# Shaping a minibinder against a GntR family regulator

The target is a GntR family transcriptional regulator from Actinomycetes, or possibly one domain of it. Its binding site spans several helices, the loops around them and a pair of strands joined by an arginine-rich turn.

Target sequence: MDSSPAPELFHAPDHDSSTPVFTQLREQLLEAIAAGRARAGDRLPTVRALAERLGVAPNTVAKTFRLLEQEGVVETRRRLGTFVAATSDDPVAAAAERAAGEFVRYCAGLGLTPAETVELVSRAAERPR

The starting 92-residue minibinder: SEDELDAYIEKMFYYFDKGEFEKAYKAAEKAYKVTGNYELLLEKVLEDAEIKYYYYINELEEEEEEEYEEYYKESVPKLIRLLKAPKEEANQ

Backbone model:
């Protein structure tokens, strides 16, 4: 009951909630990081394994991983899987990564390329208040 | 609502991947009722399938990769047919 070899990072979502499952799973990982249950370099369960364990579609898990990666919370290493990003143990860096990810998604929705988004941020950072 | 749409799409994929196509169809029907727009719904579904493909392929050994690629290619037309059925019902 209480003897687990690794801490649980994800739990069954609330399917009756108005919050999408992938958003709930994102919040669960962020909470695990904040609580110290997940640390930089920790490997996430595979999409397939997590989907099976939680009883959710693999697409839902993949969307969760994509959202987290866009926010800099996790990083994908080819053929090795998905890992908690190196900056996750630093709350200031983690907050900044989340904000940057949200901004990148917003700019993509406006039709900006990644290069255009980077240039925009550079110009904003150089402007006086 | 967008959250309601995402929930129905998630449910559709859940049943689709299990081969429970009648249940997948019912979820697709509800997603269509929320959007009222077949092209938008199809675009969202195919984007979600592509995201799944990306993360799945990165978790597979080389020999498994080819098998999954064939599954993915076969899944796309099945998804399109599933989504067209709700549209066809709405037009009648």
């Amino acid at each position: 009951m209480d003897s687990s070899p690794a801490p649980e990072l994800f739990h069954a979502p609330d399917h009756d909630s108005s919050t999408p499952v992938f958003t709930q799973l994102r919040e669960q990982l962020l909470e695990a990081i904040a609580a110290g249950r997940a640390r930089a370099g920790d490997r996430l369960p595979t999409v397939r394994a997590l989907a099976e364990r939680l009883g959710v579609a693999p697409n839902t898990v993949a969307k969760t991983f994509r959202l987290l990666e866009q926010e800099g919370v996790v990083e994908t290493r080819r053929r090795l899987g998905t890992f908690v990003a190196a900056t996750s143990d630093d709350p200031v860096a983690a907050a900044a990564e989340r904000a940057a990810g949200e901004f990148v998604r917003y700019c993509a929705g406006l039709g900006l390329t990644p290069a255009e988004t980077v240039e925009l941020v550079s110009r904003a950072a150089e402007r006086p208040r | 609502s967008e959250d309601e749409l995402d929930a129905y799409i998630e449910k559709m994929f859940y049943y689709f991947d299990k081969g429970e196509f009648e249940k997948a169809y019912k979820a697709a029907e509800k997603a269509y009722k929320v959007t009222g727009n077949y092209e938008l719904l199809l675009e969202k579904v195919l984007e979600d399938a592509e995201i799944k493909y990306y993360y799945y392929i990165n978790e597979l050994e080389e020999e498994e990769e080819e098998e999954y690629e064939e599954y993915y290619k076969e899944s796309v037309p099945k998804l399109i047919r599933l989504l067209k059925a709700p549209k066809e019902e709405a037009n009648q």

All structures and binding outcomes here are computer predictions, not measurements. Each variant is made from, and compared with, the best design so far, called the parent.

## Helix 3 and the target's helical face

Changing N to Y at position 58 decreases the binder's predicted affinity. The parent's N58 rests against target T76 and forms a backbone-to-backbone hydrogen bond with target R79. The variant cannot be placed reliably, perhaps because a ring crowds this close approach.

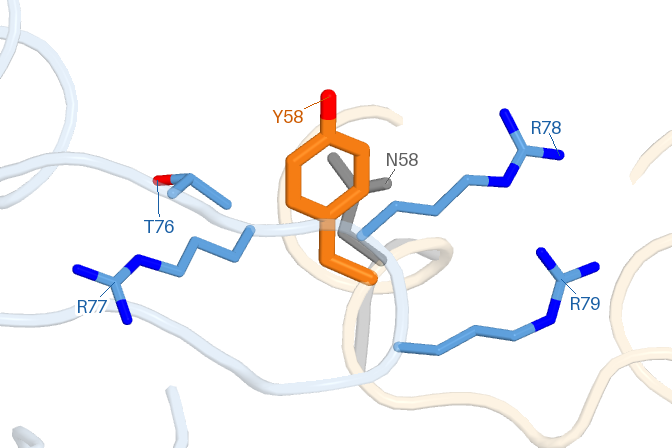
N to Y at position 58 near target T76 and R79, with the old side chain gray, the new orange and target residues blue. Each close-up shows one of several predicted models, with close polar atoms joined by dashes; the text goes by what most predictions agree on, which may be fewer bonds.

I'd call K to R at position 52, Y to S at 55 and N to S at 58 a predicted loser for binding. No dependable pose emerges. One likely cost is binder Y55, which covers target A62, F65 and R66 and hydrogen-bonds to target E69, a span too great for serine.

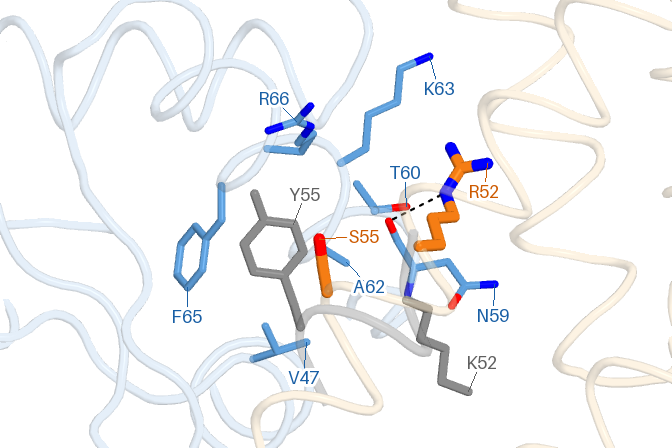
Y to S at position 55 and K to R at 52, near target N59, A62 and F65.

## Helix 1 and the edges of the site

Honestly, D to I at position 17 looks like a step backward in the prediction. Binder D17 only grazes target P58 and N59, so its contacts don't explain the decline or the variant's uncertain placement.

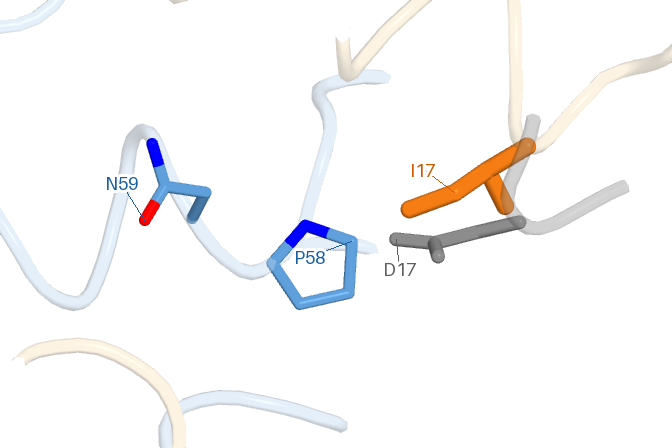
D to I at position 17, beside target P58 and N59.

Against the parent, D to Y at position 3 with E to K at 69 is predicted to bind more strongly. The new Y3 merely brushes target T19, P20 and V21, and binder K69 sits near a like charge, target R78. The benefit may lie elsewhere: despite some lost packing, binder Y54 now meets target T76, and binder N58 adds backbone hydrogen bonds to target L80 and G81. Both mutations carry forward.

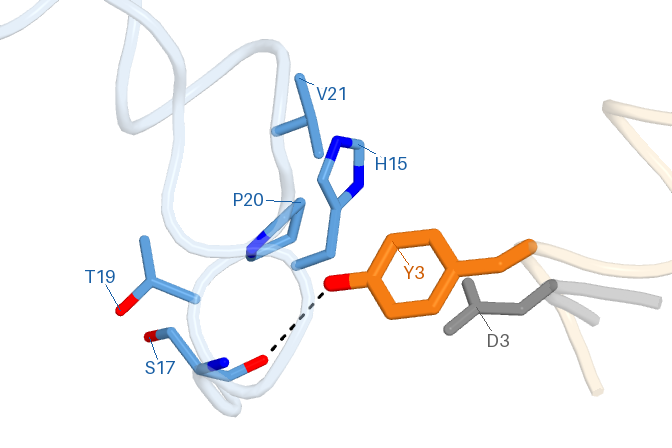
D to Y at position 3 near target T19, P20 and V21, with the old binder laid onto the new pose.

With E to L at position 10, modelled binding is weaker than in the parent. Binder E10 lies against target A57 and P58. Leucine gives no trustworthy pose, hinting that this spot prefers a polar side chain.

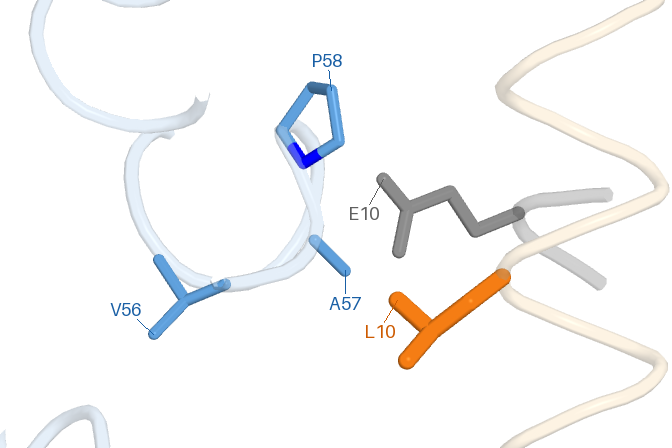
E to L at position 10, overlaid on the parent's pose near target A57 and P58.

## Helices 3 and 4 and the target's basic residues

Changing F to Y at position 13 and E to F at 59 sharply decreases predicted affinity. Binder F13 makes little contact, but binder E59 hydrogen-bonds to the backbone of target V47 and forms a salt bridge with target R48. Phenylalanine can do neither, which may be why no clear pose emerges.

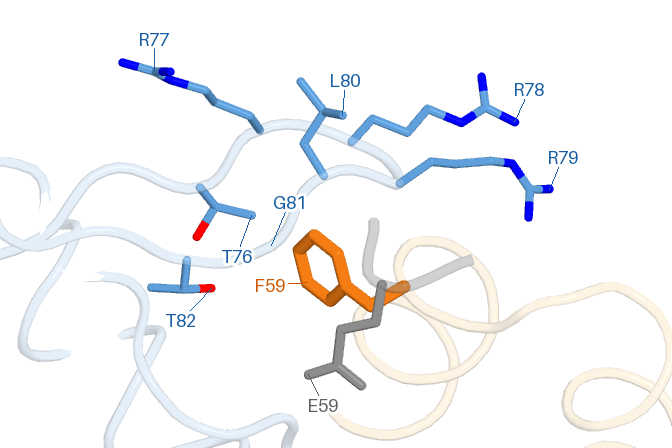
E to F at position 59, with target T76 through T82.

I'd rate E to D at position 47, K to Y at 52 and N to E at 58 a loser for predicted binding. In the parent, these positions meet target R66 through a salt bridge, N59 through packing and the turn through backbone hydrogen bonds, respectively. With the new placement uncertain, any could be responsible.

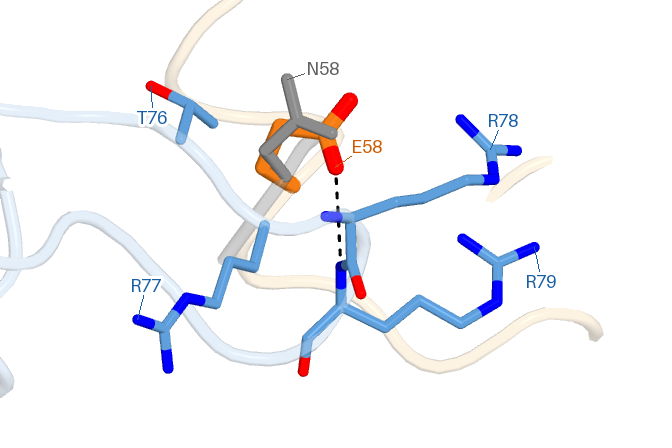
N to E at position 58, beside target T76 through R79.

The variant with D to E at position 48, Y to V at 54 and N to K at 58 looks like a big predicted step backward. The parent's D48 pairs with target K63, while its Y54 and N58 lean on target T76. The new pose is unresolved, but lysine may be unwelcome beside the turn's arginines.

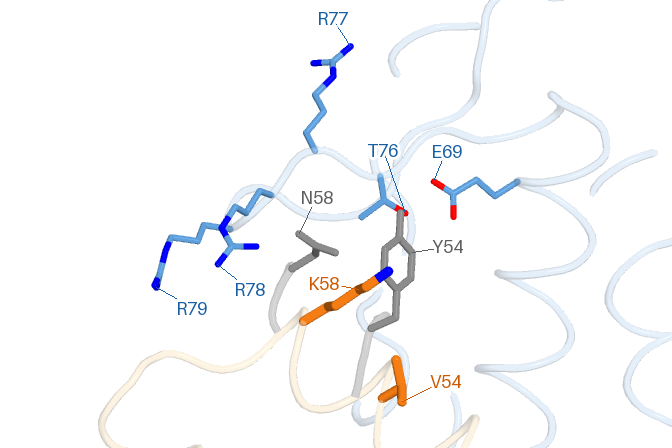
N to K at position 58 and Y to V at 54, near target T76 through R79.

Next to the parent, N to D at position 58, E to D at 59 and E to W at 65 is computed to bind far more weakly. No reliable pose is found. Tryptophan cannot keep binder E65's salt bridges to target R78 and R79, and the shorter binder D59 may not reach target V47.

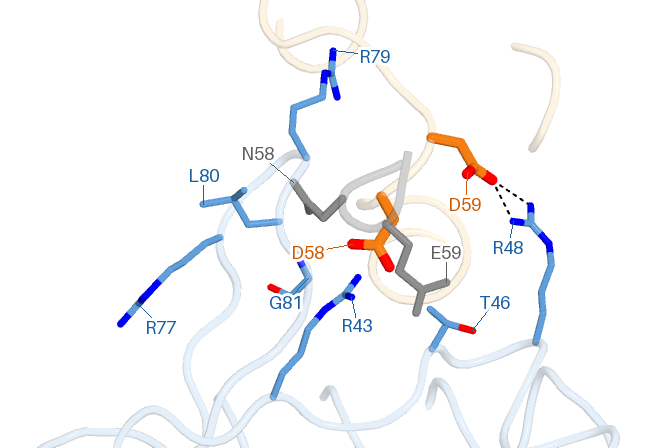
N to D at position 58 and E to D at 59, near target T46, R48 and R79.

With I to E at position 51 and E to T at 59, expected binding is far weaker than the parent's. A charge replaces the binder's hydrophobic contact with target A62 and R66, and threonine lacks glutamate's reach toward target V47 and R48. Either might account for the uncertain pose.

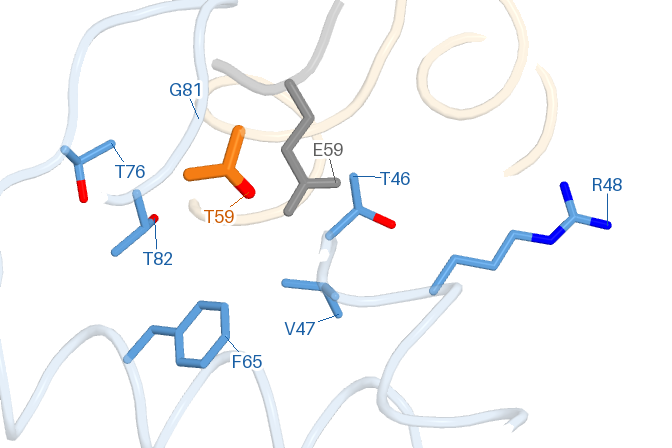
E to T at position 59, near target T46, V47 and R48.

Changing I to A at position 51 and E to N at 65 lowers predicted affinity. The complex is poorly defined, but alanine offers target A62 and R66 less surface, and asparagine has no charge to pair with target R78 and R79.

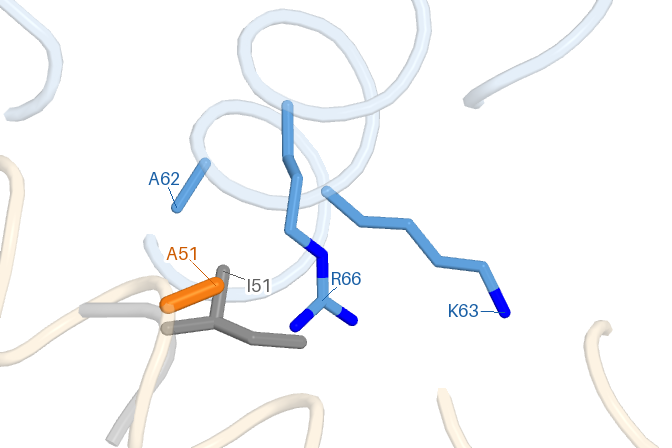
I to A at position 51, beside target A62, K63 and R66.

I'd call K to D at position 44, I to S at 51 and K to M at 52 a predicted loser. Binder S51 gains a hydrogen bond to target R66, and binder M52 reaches target P58. These gains seem outweighed by losing the salt bridge to target K63 and the backbone bonds to target L80 and G81.

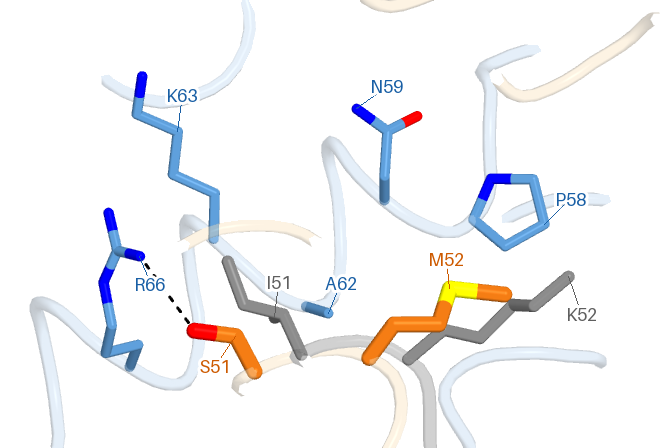
I to S at position 51 and K to M at 52, near target P58, N59 and R66.

E to T at position 62 with E to Q at 65 looks like a step backward for modelled binding. Both parent glutamates form salt bridges with target R79, and the second also pairs with target R78. Removing those charges plausibly explains the lack of a settled pose.

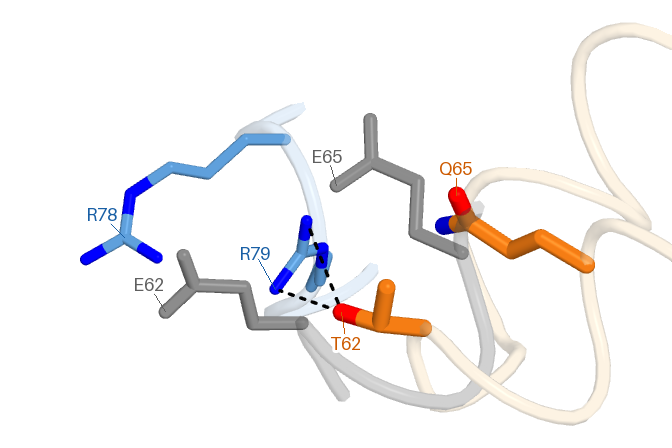
E to Q at position 65 and E to T at 62, near target R78 and R79.

## Around the target's central helix

Compared with the parent, D to N at position 6 is predicted to bind more strongly. Binder D6 only skims target K63 and the new N6 has no lasting contact, so the contacts leave this gain unexplained. The mutation joins the parent.

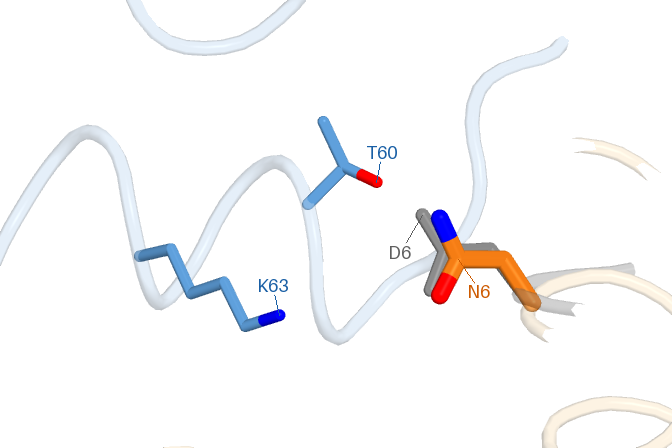
D to N at position 6, near target T60 and K63.

With K to Q at position 44, K to A at 52 and Y to Q at 54, computed binding is far weaker than the parent's. The variant has no convincing pose. Any relief from removing a positive charge near target K63 may be outweighed by poorer packing against target N59 and T76.

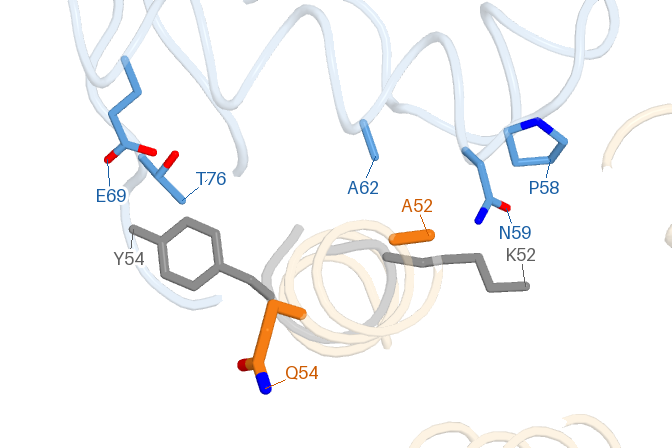
K to A at position 52 and Y to Q at 54, near target N59 and T76.

Changing E to R at position 43, K to E at 52 and Y to L at 56 greatly increases predicted affinity. Where lysine simply rested on target N59, binder E52 hydrogen-bonds to it and also touches target P58. Binder L56 keeps target V47 and adds R48, while binder R43 makes no steady contact. An acid may suit this basic site, though no mutation can be credited alone. All three are kept.

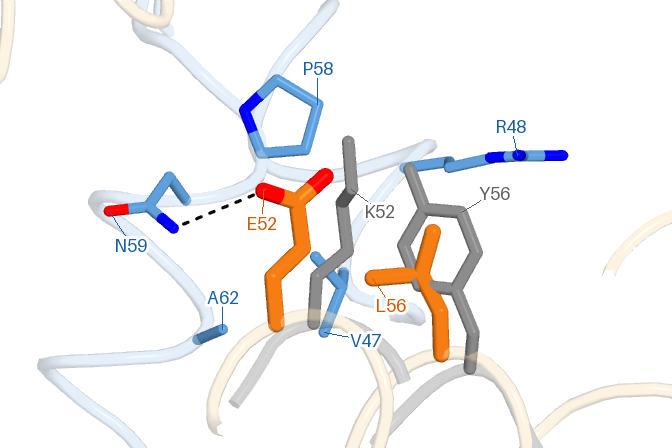
K to E at position 52 and Y to L at 56, near target V47, R48, P58 and N59.

I'd call N to M at position 6, A to L at 49 and E to W at 62 a heavy loser for predicted binding. Binder M6 gains packing against target P20 and F22, and binder L49 stays marginal. Binder W62 largely gives up glutamate's contact with target R79, a possible cause, though the contacts hardly explain so large a drop.

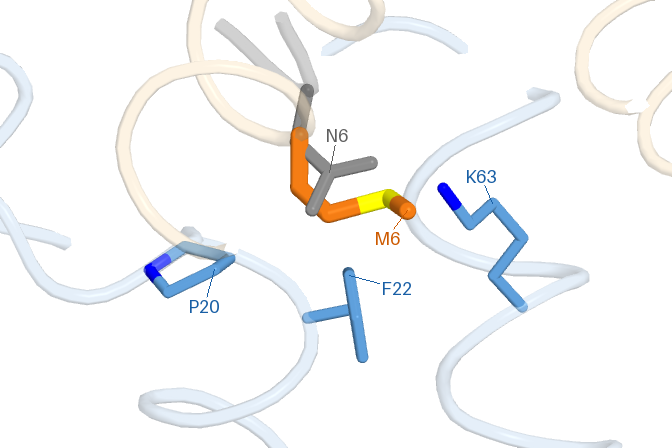
N to M at position 6, near target P20, F22 and K63.

Honestly, D to N at position 17, E to F at 52 and L to M at 82 looks like a major predicted setback. Binder F52 reaches target V47, P58 and A62 but forfeits the hydrogen bond to target N59, which may matter more. Binder N17 lets go of target P58, and binder M82 stays off the interface.

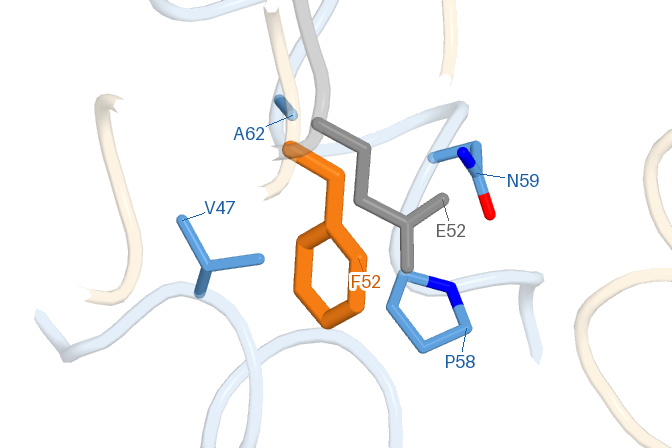
E to F at position 52, near target V47, P58, N59 and A62.

Against the parent, Y to W at position 55 is expected to bind more weakly. The larger ring extends to target T76 and T82 but loses the hydrogen bond to target E69, while binder D17, I51 and Y54 each lose a contact. The extra bulk may disturb the surrounding fit.

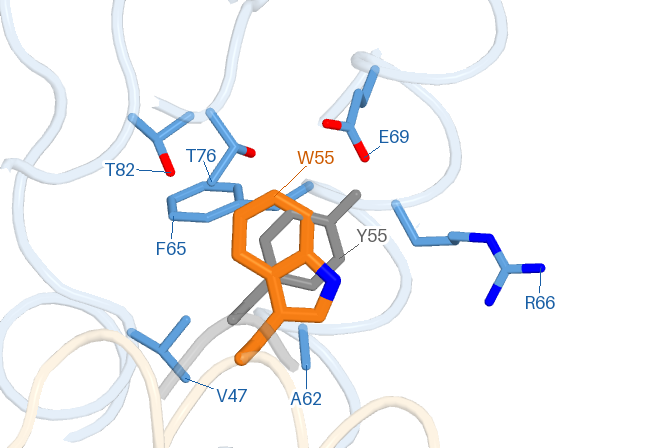
Y to W at position 55, near target F65, E69, T76 and T82.

## The whole interface

The best design combines D to Y at position 3, D to N at 6, E to R at 43, K to E at 52, Y to L at 56 and E to K at 69. It has a confidently modelled interface and far better predicted binding than the start.

Final sequence: SEYELNAYIEKMFYYFDKGEFEKAYKAAEKAYKVTGNYELLLRKVLEDAEIEYYYLINELEEEEEEEYKEYYKESVPKLIRLLKAPKEEANQ

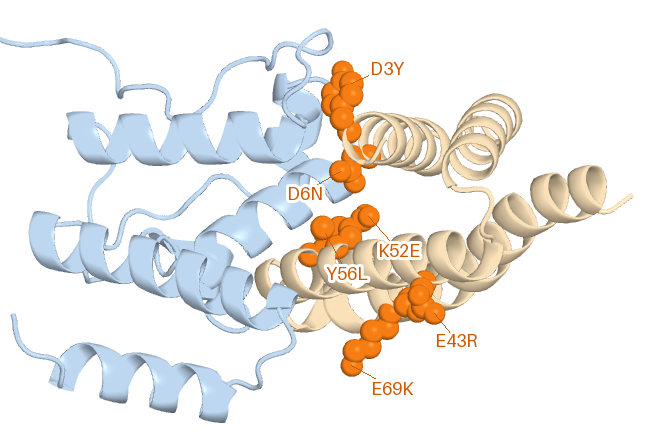
The final complex, with the target pale blue, the binder pale orange and side chains that differ from the start as orange spheres.

The predictions favor an interface carried by binder helix 3. Its hydrophobic I51 lies against target A62, K63 and R66, and its L56 against target V47 and R48. Binder Y54 covers target T76, while binder Y55 offers a ring to target F65 and a hydrogen bond to target E69. Binder N58 pairs its backbone with the turn, and every variant replacing it fares worse.

They also favor well-placed acids: binder D48 for target K63, binder E52 for target N59, binder E59 for the backbone of target V47, and helix 4's E62 and E65 for target R79. On helix 1, they prefer a neutral N6 while keeping E10 and D17.

Much of this evidence comes from combined mutations, but the predictions argue against shortening or neutralizing binder E59, shrinking its I51, removing the acids facing the turn, or trading hydrogen bonds for bulkier rings.